# Reviewing a minibinder against a Methylobacterium DUF3862 domain-containing protein

Target sequence: MSNLQYTAALAVLLAFGIVPATASECRATRAAYGALKHGMPYHRVVEILGCPGRTVTRMSIGETRRTTYAWQGTGRYGANLTLSFRNGQLTGKSQLGLN

Starting binder, 80 residues: SDGEVVVRVEVEIPPGPESLEQGYVINRQMFLDAIDEARSEEVRRVIRRMFERFERRFRRAMARIEDRGKREVARVLVDQ

The two are predicted to dock like this:
């Protein structure tokens, strides 16, 4: 890779006056998973896990909305968790391999 | 009263076998809960039909992973 690529990237970040976000990488822990409770609103879940999840499923039936989200987790390779929500409230959680 | 209920379902199949299994478990329960909650047989039938499509997509995705695993094992055994 050339030195020009590094210089251009740095200049763009400085030109906007933005320090790169250092908390962009997020992996859910077994402890954080254990803290999640039925009925918890999504924004609270995001606070506990440290980042928003990746949308997996959206389902709308009339005015009822159900969504599932996935996070990568700490632990063995492929460790992950999936959460389901009904109208923005946690209704189910499932994990594999978290530590 | 209104005889129209809009049902929309969007599902993204997870990329790996662990995520695929987790995705199946949680989404299956979501469909079952939605079927239980449906207020008319018409809506229930639509949700059940979408659930059957989800099940077929899941089986197809799992079959692809199993087939890849079988080929990889066979190749290793032959090369010994």
């Amino acid at each position: 890779m050339s030195n020009l690529q590094y210089t251009a990237a740095l200049a763009v970040l400085l030109a906007f006056g933005i320090v790169p976000a250092t908390a962009s990488e997020c992996r859910a822990t077994r402890a954080a998973y254990g803290a999640l409770k039925h009925g918890m609103p999504y924004h609270r879940v995001v606070e506990i896990l440290g980042c928003p999840g990746r949308t997996v499923t959206r389902m709308s039936i009339g005015e009822t909305r159900r969504t599932t989200y996935a996070w990568q987790g700490t632990g063995r390779y492929g460790a992950n968790l999936t959460l389901s929500f009904r109208n923005g409230q946690l209704t189910g959680k499932s994990q594999l391999g978290l530590n | 009263s209104d005889g129209e209920v809009v049902v929309r379902v969007e599902v993204e199949i997870p990329p790996g076998p662990e995520s695929l299994e987790q995705g199946y478990v949680i989404n299956r329960q979501m469909f079952l809960d939605a079927i239980d909650e449906a207020r008319s047989e018409e809506v229930r039938r639509v949700i059940r039909r979408m659930f059957e499509r989800f099940e077929r997509r899941f089986r197809r995705a799992m079959a692809r992973i199993e087939d890849r695993g079988k080929r990889e094992v066979a190749r290793v055994l032959v090369d010994q």

The site lay mostly on the target's β-strands. The binder's first strand and adjoining loop paired with the target backbone from Val56 to Gly62, while its first helix lay across neighbouring strands. The structures and binding effects described here come from computation, not experiment. Each trial made replacements in the best binder so far, called the reference.

## Aspartate 33 to glutamate, isoleucine 47 to tyrosine

Binder Asp33 grazed target Arg66, and Ile47 packed against target Ile61. The variant was predicted to associate far less readily than the reference. No reliable pose emerged, so crowding by tyrosine remained a guess.

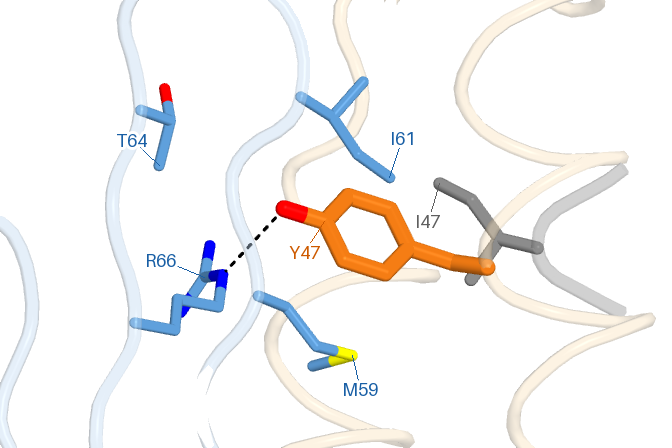
Isoleucine 47 (old side chain, gray) to tyrosine (new, orange), with target Met59 and Ile61 (blue). Here and below, any dashes link polar atoms that lie close in one sampled model; only those that persist from model to model count as bonds in the text.

## Glutamate 18 to lysine, methionine 30 to phenylalanine

Binder Glu18 touched target Leu96, and Met30 lay on target Thr57 and Arg66. The predicted effect was much weaker binding. The complex was uncertain, but a rigid ring may have fitted poorly where methionine could bend.

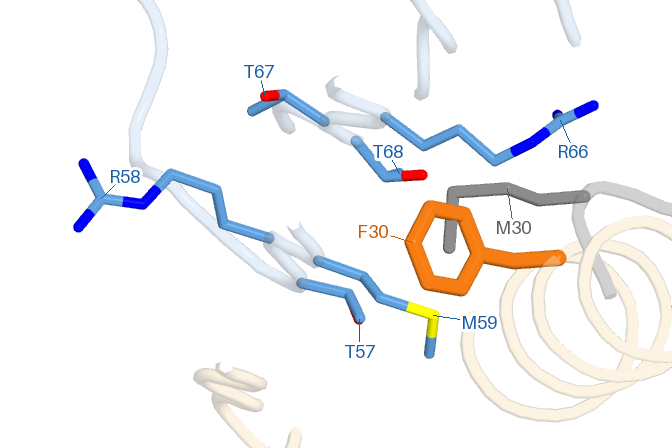
Methionine 30 to phenylalanine, with target Thr57 and Arg66.

## Glutamate 12 to isoleucine, glutamine 22 to tyrosine

Binder Glu12 formed a salt bridge with target Arg54, and Gln22 hydrogen-bonded to target Ser94 and Gln95. Carrying both replacements, the binder was predicted to bind worse than the reference. Its placement was unclear, though losing those polar interactions was a plausible cost.

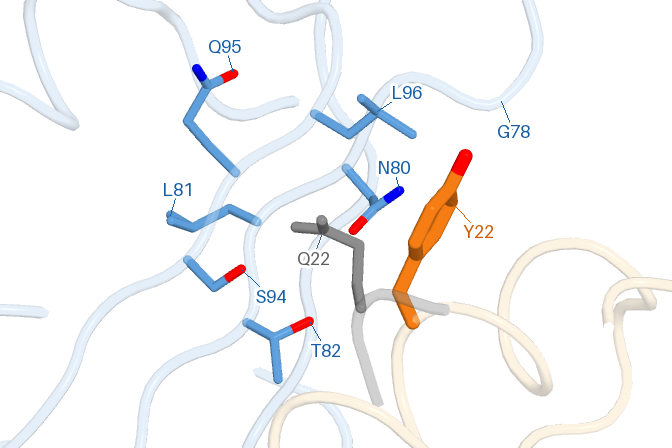
Glutamine 22 to tyrosine, with target Asn80, Ser94 and Gln95.

## Valine 6 to isoleucine, alanine 34 to tryptophan

Binder Val6 made a backbone hydrogen bond with target Gly62, and Ala34 brushed target Met59, Ile61 and Arg66. Modelled association was far poorer, with no dependable pose. Tryptophan may have been too large for the gap.

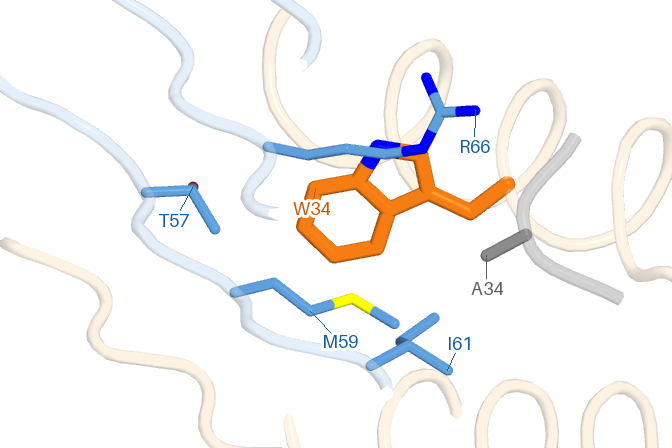
Alanine 34 to tryptophan, with target Met59, Ile61 and Arg66.

## Glutamate 12 to leucine, isoleucine 26 to phenylalanine

Binder Glu12 paired with target Arg54, while Ile26 sat on target Thr68, Thr82 and Gly92 through Ser94. The expected effect was much weaker binding. With the geometry unresolved, either the lost charge or the added ring could have been responsible.

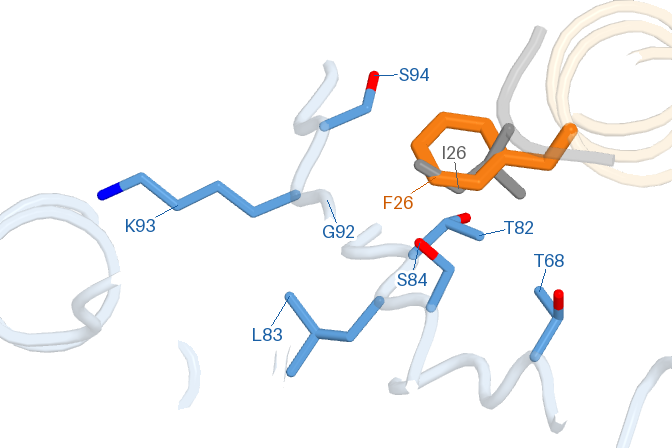
Isoleucine 26 to phenylalanine, with target Thr68, Thr82 and Ser94.

## Glutamate 10 to lysine, glutamate 18 to arginine

Binder Glu10 formed a salt bridge with target Arg58, and Glu18 touched target Leu96. With both charges reversed, the binder was predicted to bind like the reference, which was retained. Lys10 kept only the backbone bond, while Arg18 contacted target Tyr77, Gly78, Asn80 and Leu96, perhaps offsetting the lost bridge.

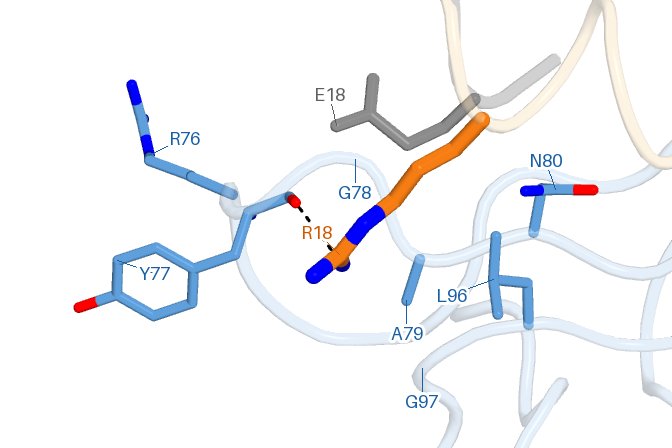
Glutamate 18 to arginine, with target Tyr77, Gly78 and Leu96.

## Methionine 30 to glutamine, phenylalanine 31 to tyrosine

Binder Met30 rested on target Thr57 and Arg66, and Phe31 on target Met59. This variant was predicted to associate less readily and could not be placed confidently. Both replacements added polarity where nonpolar packing may have mattered.

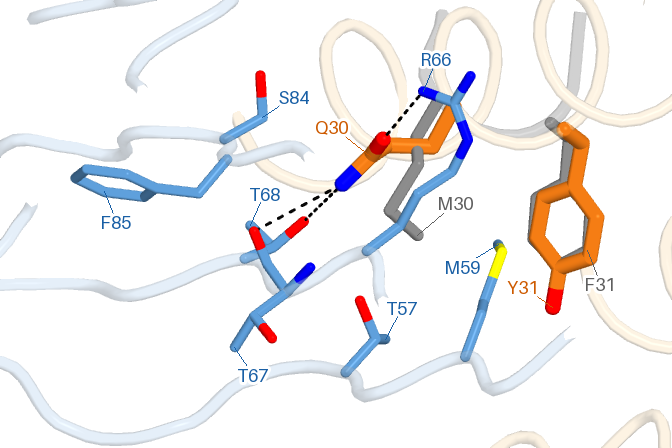
Methionine 30 to glutamine and phenylalanine 31 to tyrosine, with target Thr57 and Met59.

## Valine 7 to leucine, valine 9 to tryptophan

These binder strand valines touched target Ile61 and Met59, respectively. The computed effect was weaker binding. The pose shifted: Leu7 now paired with target Arg58, and binder residues 6, 8 and 10 lost their backbone bonds. The larger side chains apparently disturbed the strand alignment.

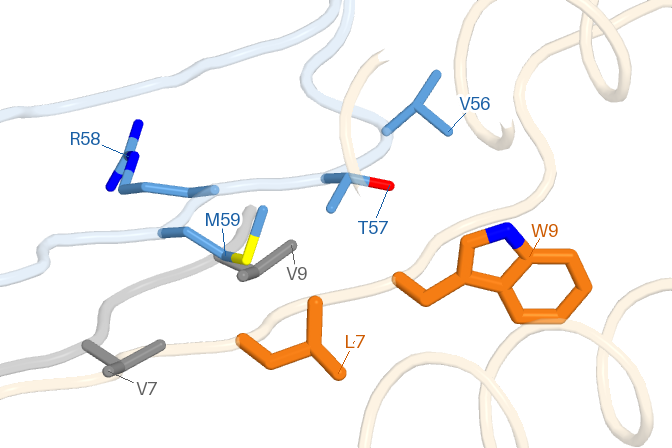
Valine 7 to leucine and valine 9 to tryptophan, with target Val56 through Met59 and the old binder overlaid on the new pose.

## Serine 19 to methionine, asparagine 27 to serine

Binder Ser19 scarcely reached target Asn80, and Asn27 hydrogen-bonded to target Thr57 and Thr68. Carrying these replacements, the binder was predicted to bind far better and became the reference. Met19 packed against target Ala70 and Gln72, Ser27 kept both hydrogen bonds, and binder Pro14 and Pro15 gained contact with target Val56 and Arg54. Longer reach at 19 and less bulk at 27 may together have seated the helix better.

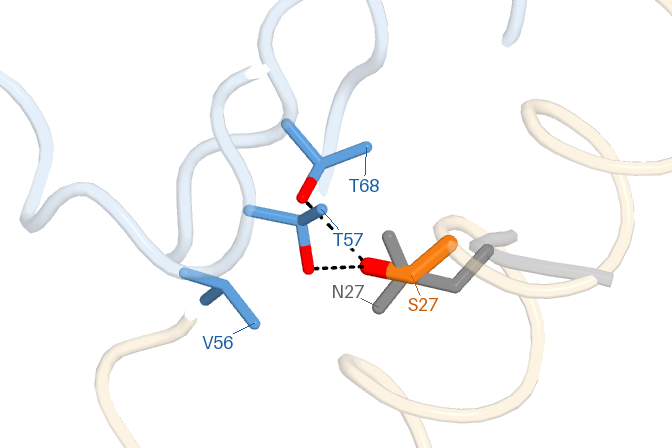
Asparagine 27 to serine, with target Thr57 and Thr68.

## Glutamate 10 to alanine, isoleucine 26 to glycine

Binder Glu10 bridged to target Arg58, and Ile26 covered target Thr68, Thr82 through Ser84, and Lys93. The variant was predicted to associate less readily than the new reference. Both positions made only backbone bonds, suggesting that the lost salt bridge, packing or both had contributed.

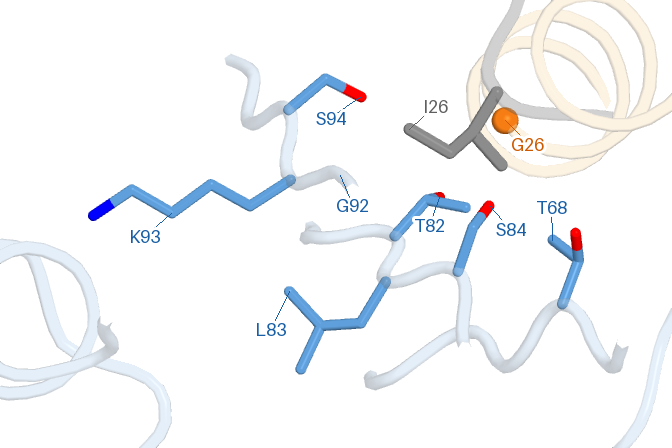
Isoleucine 26 to glycine, with target Thr68, Thr82 and Ser84.

## Arginine 8 to glutamine, glycine 23 to glutamine

Binder Arg8 shared a backbone bond with target Ser60, and Gly23 skimmed target Val56 and Thr82. The predicted effect was much weaker binding. Gln8 kept its bond and Gln23 met target Val56, but binder Pro14, Pro15 and Met19 each lost a contact. A side chain at 23 may have wedged the surfaces apart.

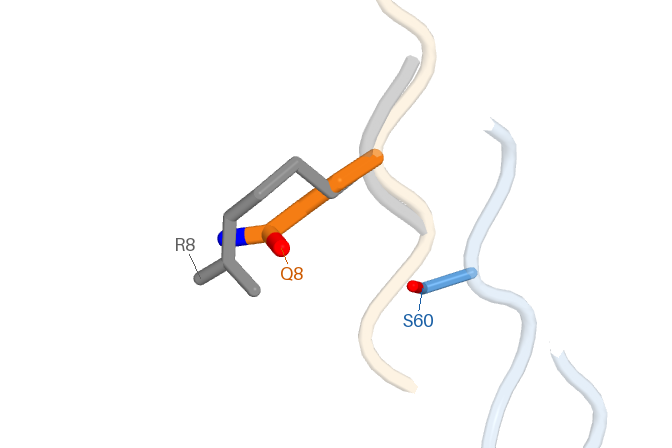
Arginine 8 to glutamine, with target Ser60.

## Isoleucine 26 to asparagine, alanine 34 to tryptophan

Binder Ile26 covered the patch around target Thr82, and Ala34 touched target Arg66. With this pair, the binder was predicted to bind far worse, without a trustworthy pose. Tryptophan 34 was again suspect, although asparagine may also have packed poorly.

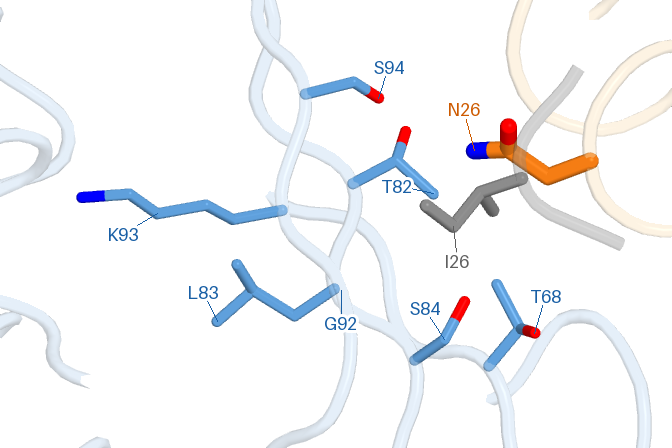
Isoleucine 26 to asparagine, with target Thr68, Thr82 and Lys93.

## Isoleucine 26 to methionine, alanine 38 to glutamine

Binder Ile26 occupied that same patch, while Ala38 had no lasting target contact. The variant was predicted to associate more readily and became the reference. Met26 gave up target Leu83 but added Gly92 and Ser94, and Gln38 grazed target Ile61. A flexible nonpolar chain probably suited this surface, though neither replacement was tested alone.

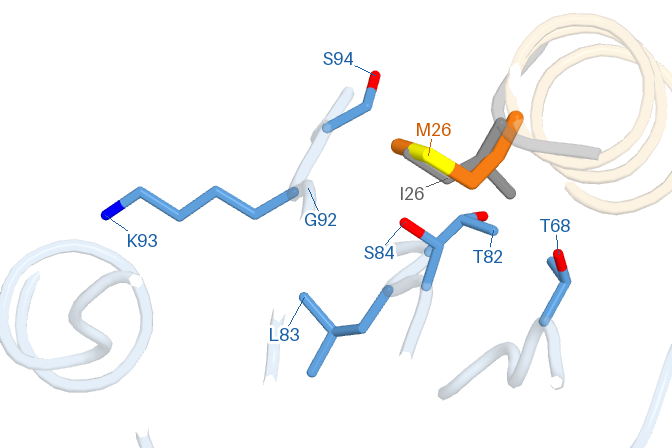
Isoleucine 26 to methionine, with target Thr82, Gly92 and Ser94.

## Glutamate 18 to phenylalanine, methionine 19 to tyrosine

Binder Glu18 touched target Gly78, and Met19 lay against target Ala70, Gln72 and Asn80. The modelled effect was much weaker binding. Phe18 added no contacts, Tyr19 missed target Ala70, and binder Met26 lost target Thr68, suggesting that the rings seated poorly.

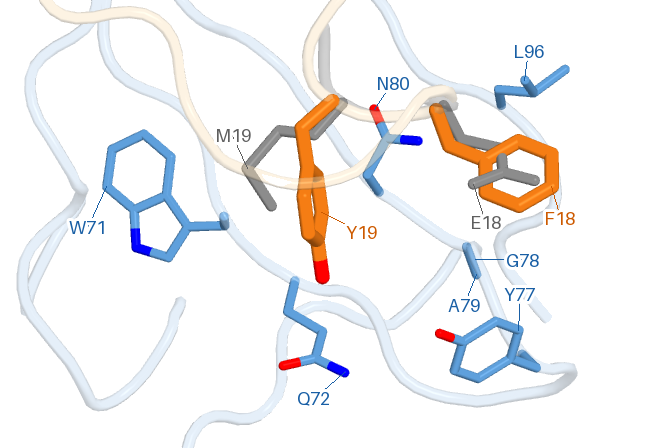
Glutamate 18 to phenylalanine and methionine 19 to tyrosine, with target Gln72, Gly78 and Asn80.

## Glutamate 4 to serine, glycine 16 to glutamate

Neither binder loop residue touched the target consistently. Carrying both replacements, the binder was predicted to bind like the reference, which stayed. Glu16 formed a salt bridge with target Arg54, but binder Pro15 lost its packing there, possibly an even trade.

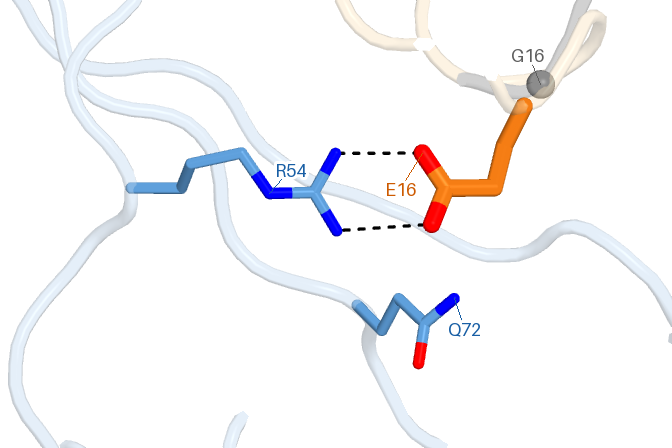
Glycine 16 to glutamate, with target Arg54 and Gln72.

## Proline 14 to methionine, glutamate 18 to histidine

Binder Pro14 rested on target Val56, and Glu18 on target Gly78. The variant was predicted to associate far less readily. Both contacts survived and Met14 added target Arg54, so contacts did not explain the result. Proline's rigidity may have mattered.

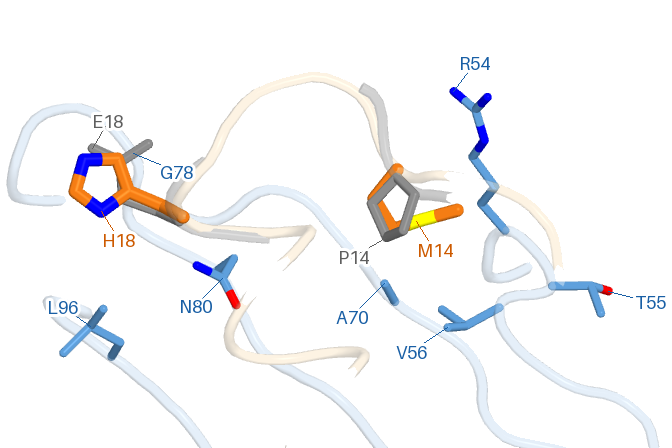
Proline 14 to methionine and glutamate 18 to histidine, with target Arg54, Val56 and Gly78.

## Glycine 16 to glutamate, leucine 20 to glutamine

Neither binder residue had a steady target partner. Predicted binding became neither stronger nor weaker, and the reference stood. Glu16 again gained target Arg54 as binder Pro15 lost it, perhaps cancelling any benefit, while Gln20 stayed off the interface.

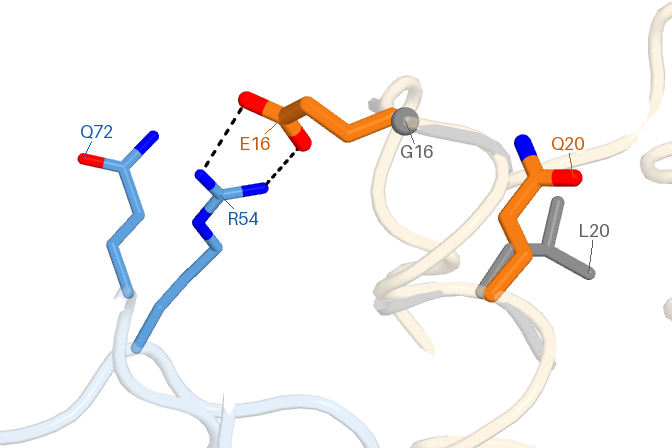
Glycine 16 to glutamate and leucine 20 to glutamine, with target Arg54 and Gln72.

## Leucine 20 to glutamine, methionine 50 to histidine

Both binder helix residues lacked persistent target contacts. Carrying these replacements, the binder was predicted to bind better and became the reference. Neither new residue engaged the target, so the effect was presumably indirect. Elsewhere, binder Phe58 gained target Val56, but it had also done so in the previous trial without a net benefit.

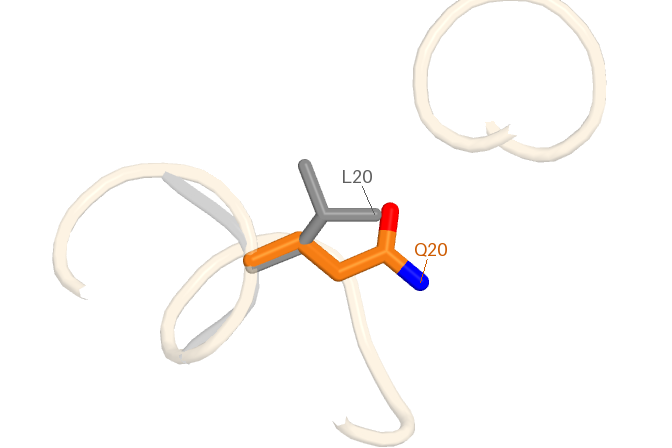
Leucine 20 to glutamine, with no target residue near enough to draw.

## Glycine 16 to glutamate, isoleucine 47 to valine

Binder Gly16 had no regular partner, and Ile47 touched target Ile61. The variant was predicted to associate about as readily as the reference and was not kept. Val47 preserved the contact, suggesting that a smaller aliphatic residue sufficed, and Glu16 repeated its trade at target Arg54.

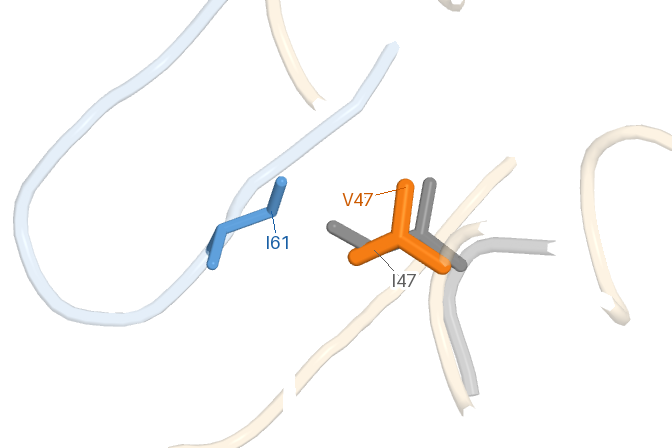
Isoleucine 47 to valine, with target Ile61.

## The resulting design and the target's preferences

The best design overall: SDGEVVVRVEVEIPPGPEMQEQGYVMSRQMFLDAIDEQRSEEVRRVIRRHFERFERRFRRAMARIEDRGKREVARVLVDQ

It carried Met19, Gln20, Met26, Ser27, Gln38 and His50, and was predicted to bind far better than the start, with a confidently modelled interface.

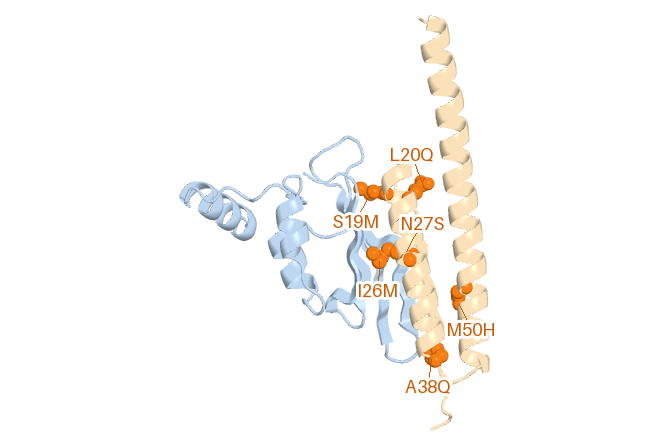
The final complex, with the target pale blue, the binder pale orange and replaced side chains as orange spheres.

The predictions favored a binder strand bonded through the backbone at positions 6, 8, 10 and 12, with compact valines at 7 and 9. On the binder helix, they favored flexible nonpolar side chains: Met19 by target Ala70, Met26 over target Thr82, and Met30 by target Thr57, with Phe31 alongside on target Met59. Polar binder residues completed the interface, with Gln22 bonding to target Asn80 and Ser94, and Ser27 to target Thr57 and Thr68. Acidic Glu10 and Glu37 paired with the target's arginines.

Because replacements came in pairs, the cautions were less certain for any one position. The predictions favored keeping binder Pro14, leaving 23 and 34 small, and avoiding aromatic rings at 18, 19, 22, 26, 30 and 47. An added salt bridge from position 16 brought no predicted net gain.